Mutating a nanobody against a Macrococcus sporulation protein

The target is a sporulation protein from Macrococcus, or possibly one domain of it.

Target sequence: MFKNLLSSIGFDDVAVDTRINQQTYHPDDTIEGLIELKGNVNHIEYIEVQLIERTENQDDTSDFSTFDTVLNKVHLTPETGQDIHFQLDEKRDIQSIDNQFFIMTHVSISNSIDAYDEDEIFFSQS

Starting nanobody, numbered sequentially along the chain: QVQLVESGGGLVQPGGSLRLSCAASGWPLGKFVMNWVRQPPGKGLEWVSGISPDGSEKTYADSVEGRFTIIRDNDKKMVYLQMTSLKTEDTAVYYCAREFPWRGKKKRSILIVEGQGTQVTVSS

Computed backbone of the complex, before any changes:
Amino acid sequence: MFKNLLSSIGFDDVAVDTRINQQTYHPDDTIEGLIELKGNVNHIEYIEVQLIERTENQDDTSDFSTFDTVLNKVHLTPETGQDIHFQLDEKRDIQSIDNQFFIMTHVSISNSIDAYDEDEIFFSQS
Amino acid sequence: QVQLVESGGGLVQPGGSLRLSCAASGWPLGKFVMNWVRQPPGKGLEWVSGISPDGSEKTYADSVEGRFTIIRDNDKKMVYLQMTSLKTEDTAVYYCAREFPWRGKKKRSILIVEGQGTQVTVSS
Repeated sequence: MFKNLLSSIGFDDVAVDTRINQQTYHPDDTIEGLIELKGNVNHIEYIEVQLIERTENQDDTSDFSTFDTVLNKVHLTPETGQDIHFQLDEKRDIQSIDNQFFIMTHVSISNSIDAYDEDEIFFSQS
Repeated sequence: QVQLVESGGGLVQPGGSLRLSCAASGWPLGKFVMNWVRQPPGKGLEWVSGISPDGSEKTYADSVEGRFTIIRDNDKKMVYLQMTSLKTEDTAVYYCAREFPWRGKKKRSILIVEGQGTQVTVSS
């Protein structure tokens, strides 16, 4: 594995905090949230918000303990330092509602270390 | 929109060859370690191969080493998996995956599967 290529990942002068409207959803719900950015936002290339279903890797020989599958995502461009609203629509193919689920925010920054935020959510049947 | 699309799968006989393609759009491919993962019928995902951002380092699962070659072309935003000497146990849906740096207390990378995958079926 290429762990040495990623072992020096430090934090950048951009901080991201994503807030979502609920922690538990029905599988058909629209997910809404707000992204707060702090720091030097002028070098942000784009923002991705991804709904992730996480499964465990049963292969002991792999360096990866989990696999993440994207159920839905949006691509956003930052606006003049304002909080950013997003929606993830109901189009998703959940493998099992008993898996772990996350909203992952990825802020791609030119010539710098990217910023990330991750929030756990849950699905339940009504 | 940001996309990652796999193609090139098909039906082949044991011993055959295929080349899988992974096309990235909307983001800079060369920023990421890229990987192939696969899902055999009725099983979970398993890691197949990885390639460093500049293509200088490549890794393979023991089960495919010597038979598969991972290749990237950052200018064309493509990743490939050249498969030779295919076996029936190589039957799976194949996905390419971005490797994201770990954040938080446990330092390990996260693989993200984003596409629909491409089916490879090896059958006599």

All structures and changes in binding described here are computed predictions, not laboratory measurements.

The first candidate has threonine in place of the nanobody's Ile112, and its predicted affinity is higher. Isoleucine rests against the target's hydrophobic Ile52 and Met104, whereas threonine lies against target Asp68. Giving up a hydrophobic contact often carries a cost, but a smaller, partly polar side chain may be easier to accommodate beside a carboxylate. This candidate becomes the running best.

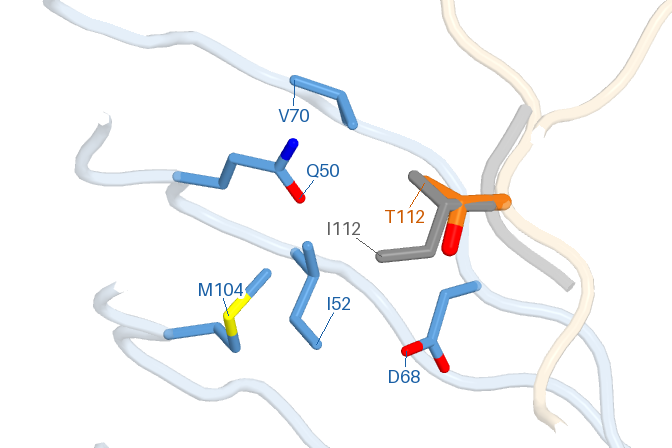
Threonine (orange) in place of Ile112 (gray), with target Gln50, Ile52, Asp68, Val70 and Met104 in blue. Here and below, any dashes link polar atoms that lie close in one sampled model; the text counts only contacts that most of the models share.

With asparagine in place of Val113, the modelled interaction gets weaker. The valine's backbone forms hydrogen bonds with the backbone of target Asp68 and Val70, much as neighboring strands pair in a sheet. Asparagine touches target Thr69 and bonds to the Val70 backbone, but the original pairing is lost. Valine's preference for an extended strand probably helps maintain it, and Val113 stays.

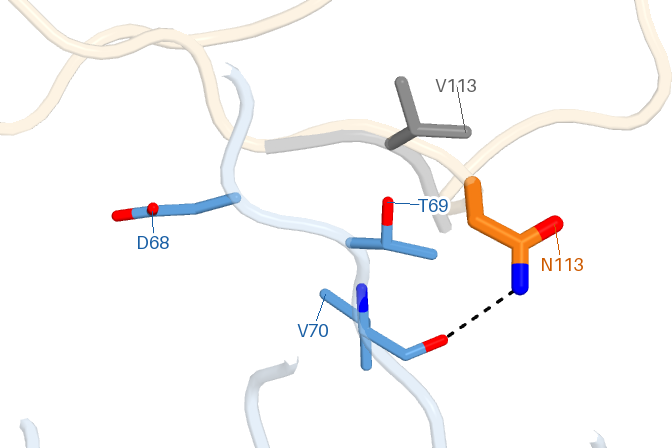
Asparagine in place of Val113, beside target Asp68, Thr69 and Val70.

Phenylalanine in place of Leu111 comes out behind in the prediction. Leucine nestles against target Phe64 and Phe67 while its backbone pairs with Asp68. The aromatic replacement keeps Phe67 and Asp68, and adds contact with target Ser65 and a backbone bond to Thr66, but it loses Phe64. The fit against Phe64 seems to matter more than these additions.

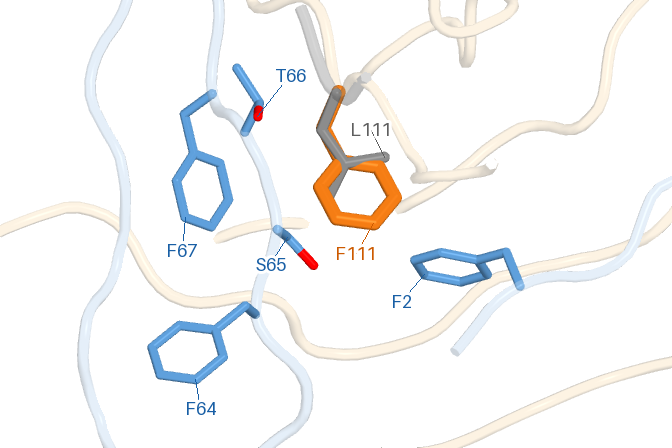
Phenylalanine in place of Leu111, with target Phe64, Ser65, Thr66 and Phe67.

The next candidate carries aspartate in place of Trp102, and the modelled interaction gets stronger. Tryptophan only grazes target Arg54 and Thr66, and aspartate has no lasting partner, so direct contacts do not explain the gain. Removing a bulky, little-used ring may help the surrounding loop settle. The running best now has both Asp102 and Thr112.

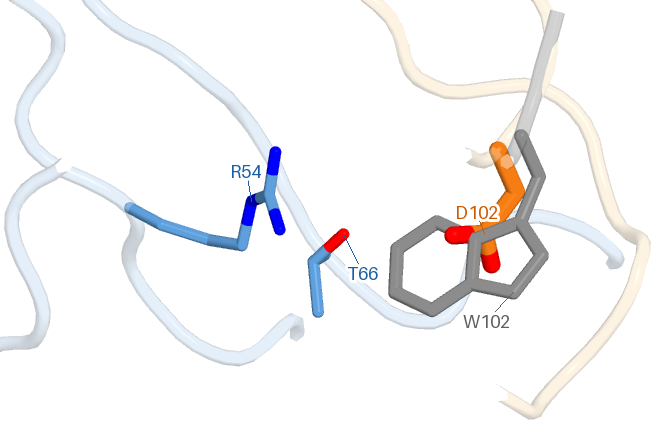
Aspartate in place of Trp102, near target Arg54 and Thr66.

Lysine in place of Arg103 gives a lower predicted affinity. In the running best, this arginine forms salt bridges with target Asp68 and Glu118 and lies along Met104 and Tyr116, despite the positive charge of target Arg54 nearby. Lysine merely brushes Tyr116. Charge alone is apparently insufficient: arginine's longer reach and flat guanidinium group can engage several partners at once.

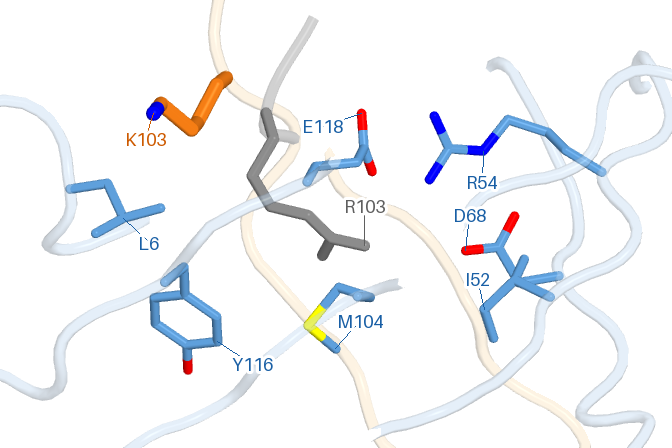
Lysine in place of Arg103, with target Arg54, Asp68, Met104, Tyr116 and Glu118.

With alanine in place of Pro101, the candidate comes out far behind in the prediction. The proline ring sits against target Tyr116, while alanine makes no stable contact. Elsewhere, the nanobody's Arg103 loses its salt bridge to target Asp68, and its Lys31 loses a hydrogen bond to target Ser108. A new contact between nanobody Ser109 and target Phe64 does not compensate. Because proline restricts the backbone, it may position its neighbors as well as itself.

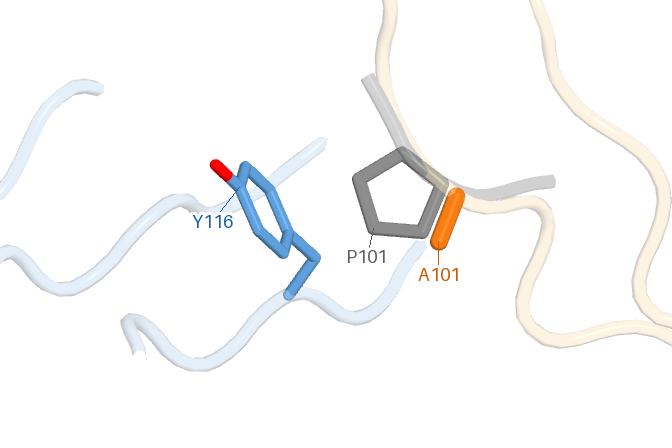
Alanine in place of Pro101, beside target Tyr116.

Isoleucine in place of Leu111 leaves predicted affinity about the same. Both isomers touch target Phe64 and Phe67 and keep the backbone bond to Asp68. Set beside the phenylalanine result, this suggests that the site suits a medium-sized aliphatic side chain, wherever it branches. The running best retains leucine.

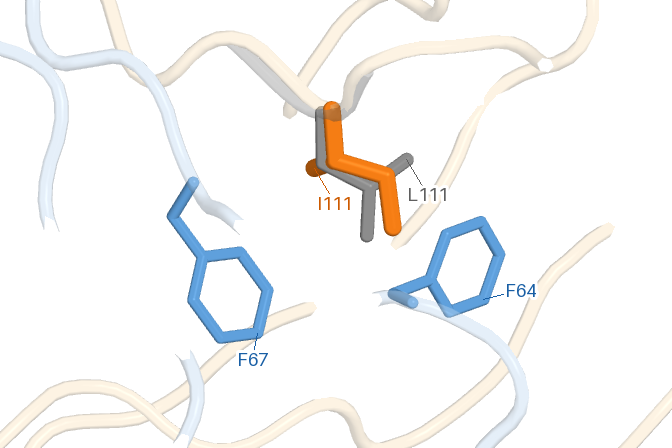
Isoleucine in place of Leu111, with target Phe64 and Phe67.

When glycine stands in place of Arg103, the modelled interaction gets weaker. Without a side chain, the position loses its salt bridges to target Asp68 and Glu118 and its contacts with Met104 and Tyr116. The nanobody's Asp102 also ends up near target Glu118, where the negative charges may repel. As with lysine, the loss of arginine's network is the likely cause.

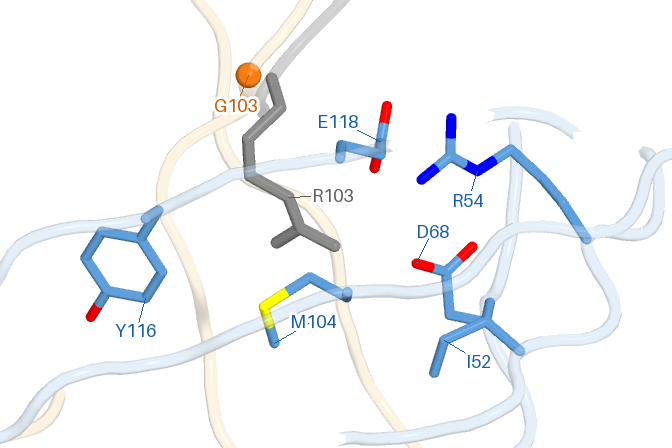
Glycine in place of Arg103, with target Arg54, Asp68, Met104, Tyr116 and Glu118.

Tyrosine in place of Glu99 makes predicted affinity much lower. Glutamate only skims target Phe64, whereas tyrosine presses against both Phe64 and Leu6, and nanobody Ser109 also reaches Phe64. These added contacts do not explain the drop. The ring might crowd the loop, or glutamate might support the loop's shape from within.

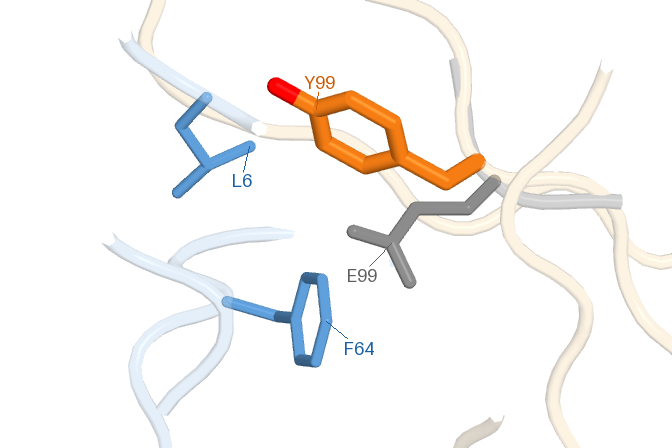
Tyrosine in place of Glu99, near target Leu6 and Phe64.

A candidate with asparagine in place of Pro101 falls far behind in the prediction. Contact with target Tyr116 becomes marginal, and nanobody Arg103 loses its hold on target Asp68 and Met104. A polar replacement thus disturbs the same salt bridge as alanine does, which points to the missing proline ring as the shared problem.

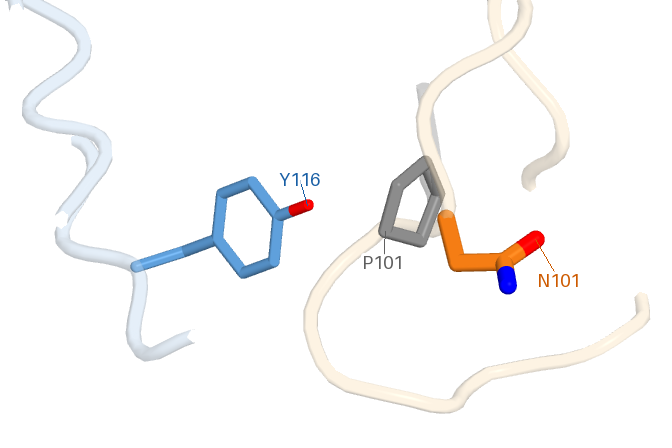
Asparagine in place of Pro101, beside target Tyr116.

With glycine in place of Ile110, the modelled interaction gets much weaker. Isoleucine leans on target Asp68, and glycine offers nothing comparable. Nanobody Lys31 also loses its links to target Glu45 and Ser108. New contacts appear, including a salt bridge from nanobody Arg108 to target Asp63, but do not offset the losses. Glycine's flexibility may loosen the segment leading into the paired strand.

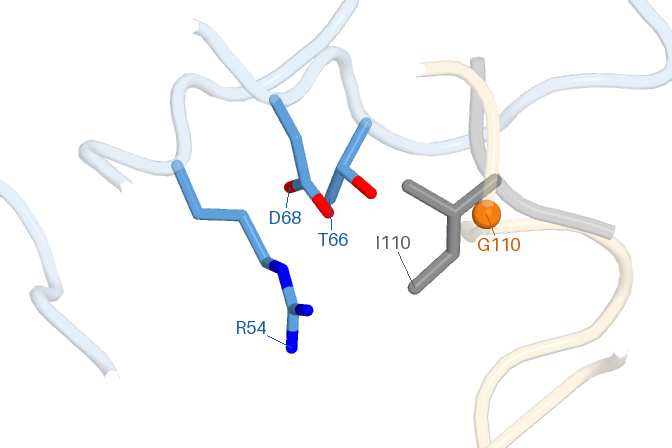
Glycine in place of Ile110, with target Arg54, Thr66 and Asp68.

Asparagine in place of Val113 appears again, now alongside Asp102, and predicted affinity is much lower. Backbone pairing with target Asp68 and Val70 again gives way to contact with Thr69 and a bond to the Val70 backbone. This time the nanobody also shifts on the target. Its Ile110 moves from target Asp68 to Phe64, and its Lys31 parts from target Glu45 and Ser108. The pairing therefore seems to help align the whole interface.

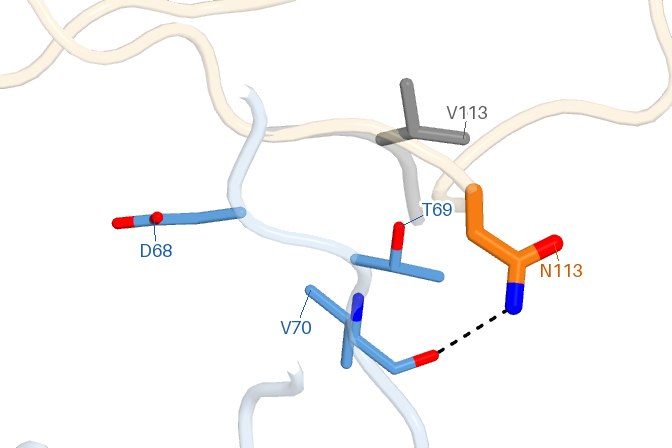
Asparagine in place of Val113, with target Asp68, Thr69 and Val70.

Glycine in place of Val33 comes out roughly level in the prediction. Valine has no persistent contact with the target in the running best, and neither does glycine, so there is presumably little to lose. The mutation is not carried forward.

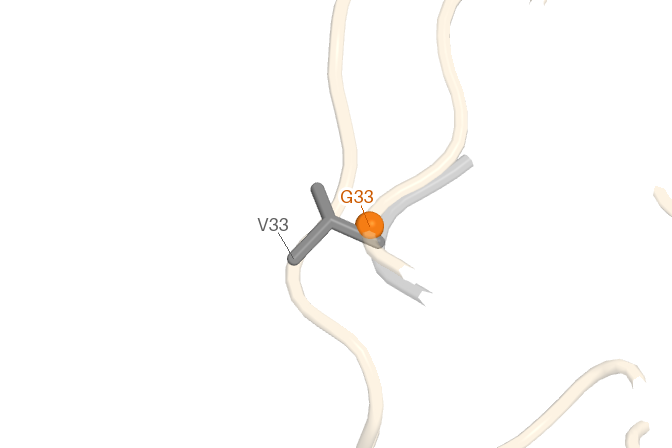
Glycine in place of Val33, with no target residue near enough to show.

With glutamine in place of Lys106, the modelled interaction is essentially unchanged. Lysine makes only glancing contact with target Ser65, and glutamine has no regular partner. The positive charge here appears to contribute little, and the running best keeps Lys106.

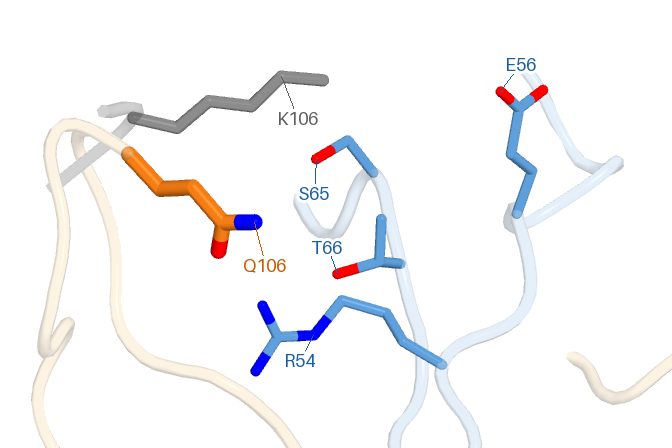
Glutamine in place of Lys106, near target Arg54, Glu56, Ser65 and Thr66.

Serine in place of the nanobody's Arg108 comes out ahead in the prediction. Arginine lies against target Asp63 and hydrogen bonds to its backbone, while serine makes no consistent contact. The contacts do not account for the improvement, although holding a long, flexible side chain in place may cost more than it returns. Serine joins Asp102 and Thr112 in the running best.

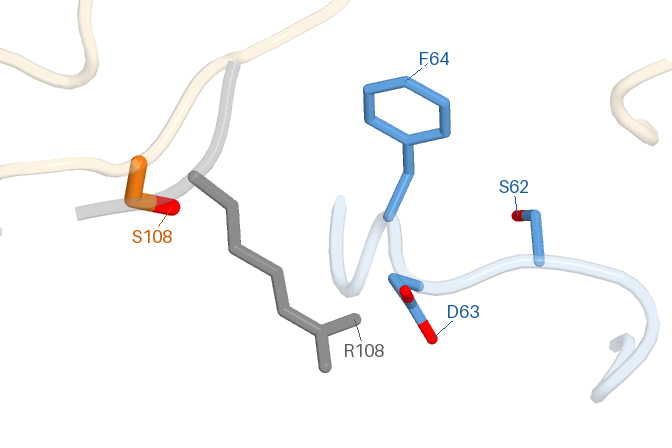
Serine in place of Arg108, beside target Ser62, Asp63 and Phe64.

Valine in place of Pro101 makes the modelled interaction much weaker. Although hydrophobic and close to proline in size, valine scarcely reaches target Tyr116, and nanobody Arg103 again loses target Asp68 and Met104. Small, polar and branched replacements all fare similarly, supporting the inference that proline's ring and backbone constraint are what count.

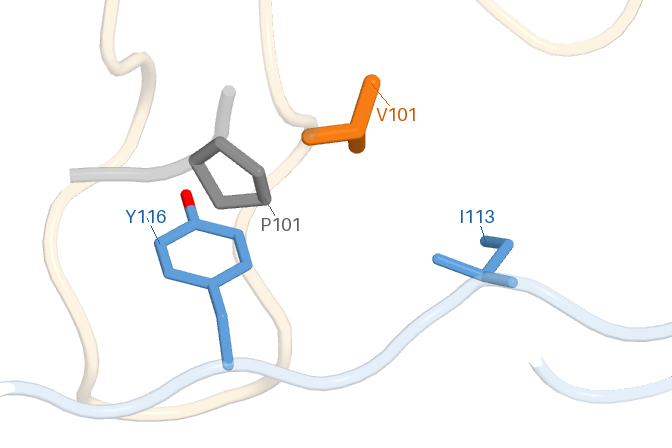
Valine in place of Pro101, with target Ile113 and Tyr116.

With phenylalanine in place of Trp27, predicted affinity hardly moves. Either ring rests on target Tyr46. Nearby, nanobody Val2 trades target His75 for Glu48, while its Lys31 and Phe32 lose contact with target Ser108 and His106, respectively. The smaller aromatic ring appears sufficient but offers no advantage, so Trp27 remains.

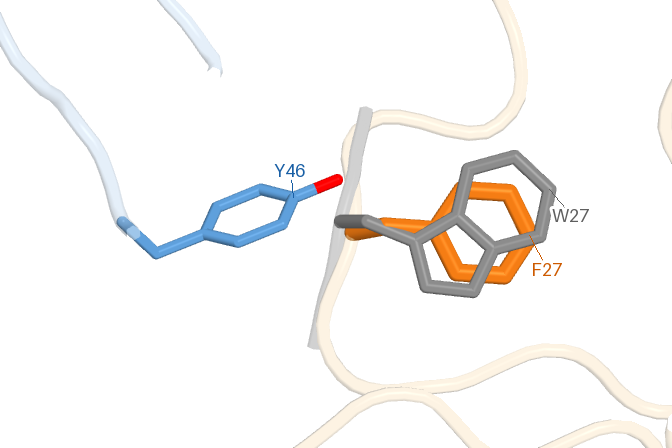
Phenylalanine in place of Trp27, beside target Tyr46.

The best design overall has aspartate in place of Trp102, serine in place of Arg108 and threonine in place of Ile112. It comes out far ahead of the starting nanobody in the prediction, and its interface is modelled with confidence.

Final sequence: QVQLVESGGGLVQPGGSLRLSCAASGWPLGKFVMNWVRQPPGKGLEWVSGISPDGSEKTYADSVEGRFTIIRDNDKKMVYLQMTSLKTEDTAVYYCAREFPDRGKKKSSILTVEGQGTQVTVSS

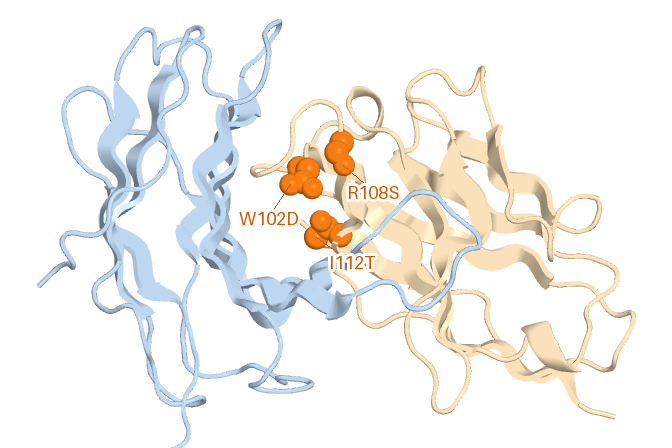
The final complex, with the target in pale blue, the nanobody in pale orange and the mutated side chains as orange spheres.

Against this target, the predictions favor a binder whose long loop pairs with the strand carrying target Asp68 and Val70. On the nanobody, that calls for strand-forming valine at 113, leucine or isoleucine at 111 against target Phe64 and Phe67, and a substantial side chain such as isoleucine at 110. They also favor Pro101 against target Tyr116, and arginine specifically at 103 to bridge target Asp68 and Glu118. Either tryptophan or phenylalanine serves at 27. Nanobody Lys31, Arg98 and Glu114 supply further salt bridges, and Phe100 covers target Met104, His106 and Tyr116, although no mutation tests these positions.

Smaller polar residues are preferred at nanobody positions 102, 108 and 112, while 33 and 106 tolerate the replacements tried. The predictions argue against replacing Pro101 or Arg103, placing a large aromatic ring at 99 or 111, and unsettling the paired segment with glycine at 110 or asparagine at 113, even when such a mutation creates new contacts.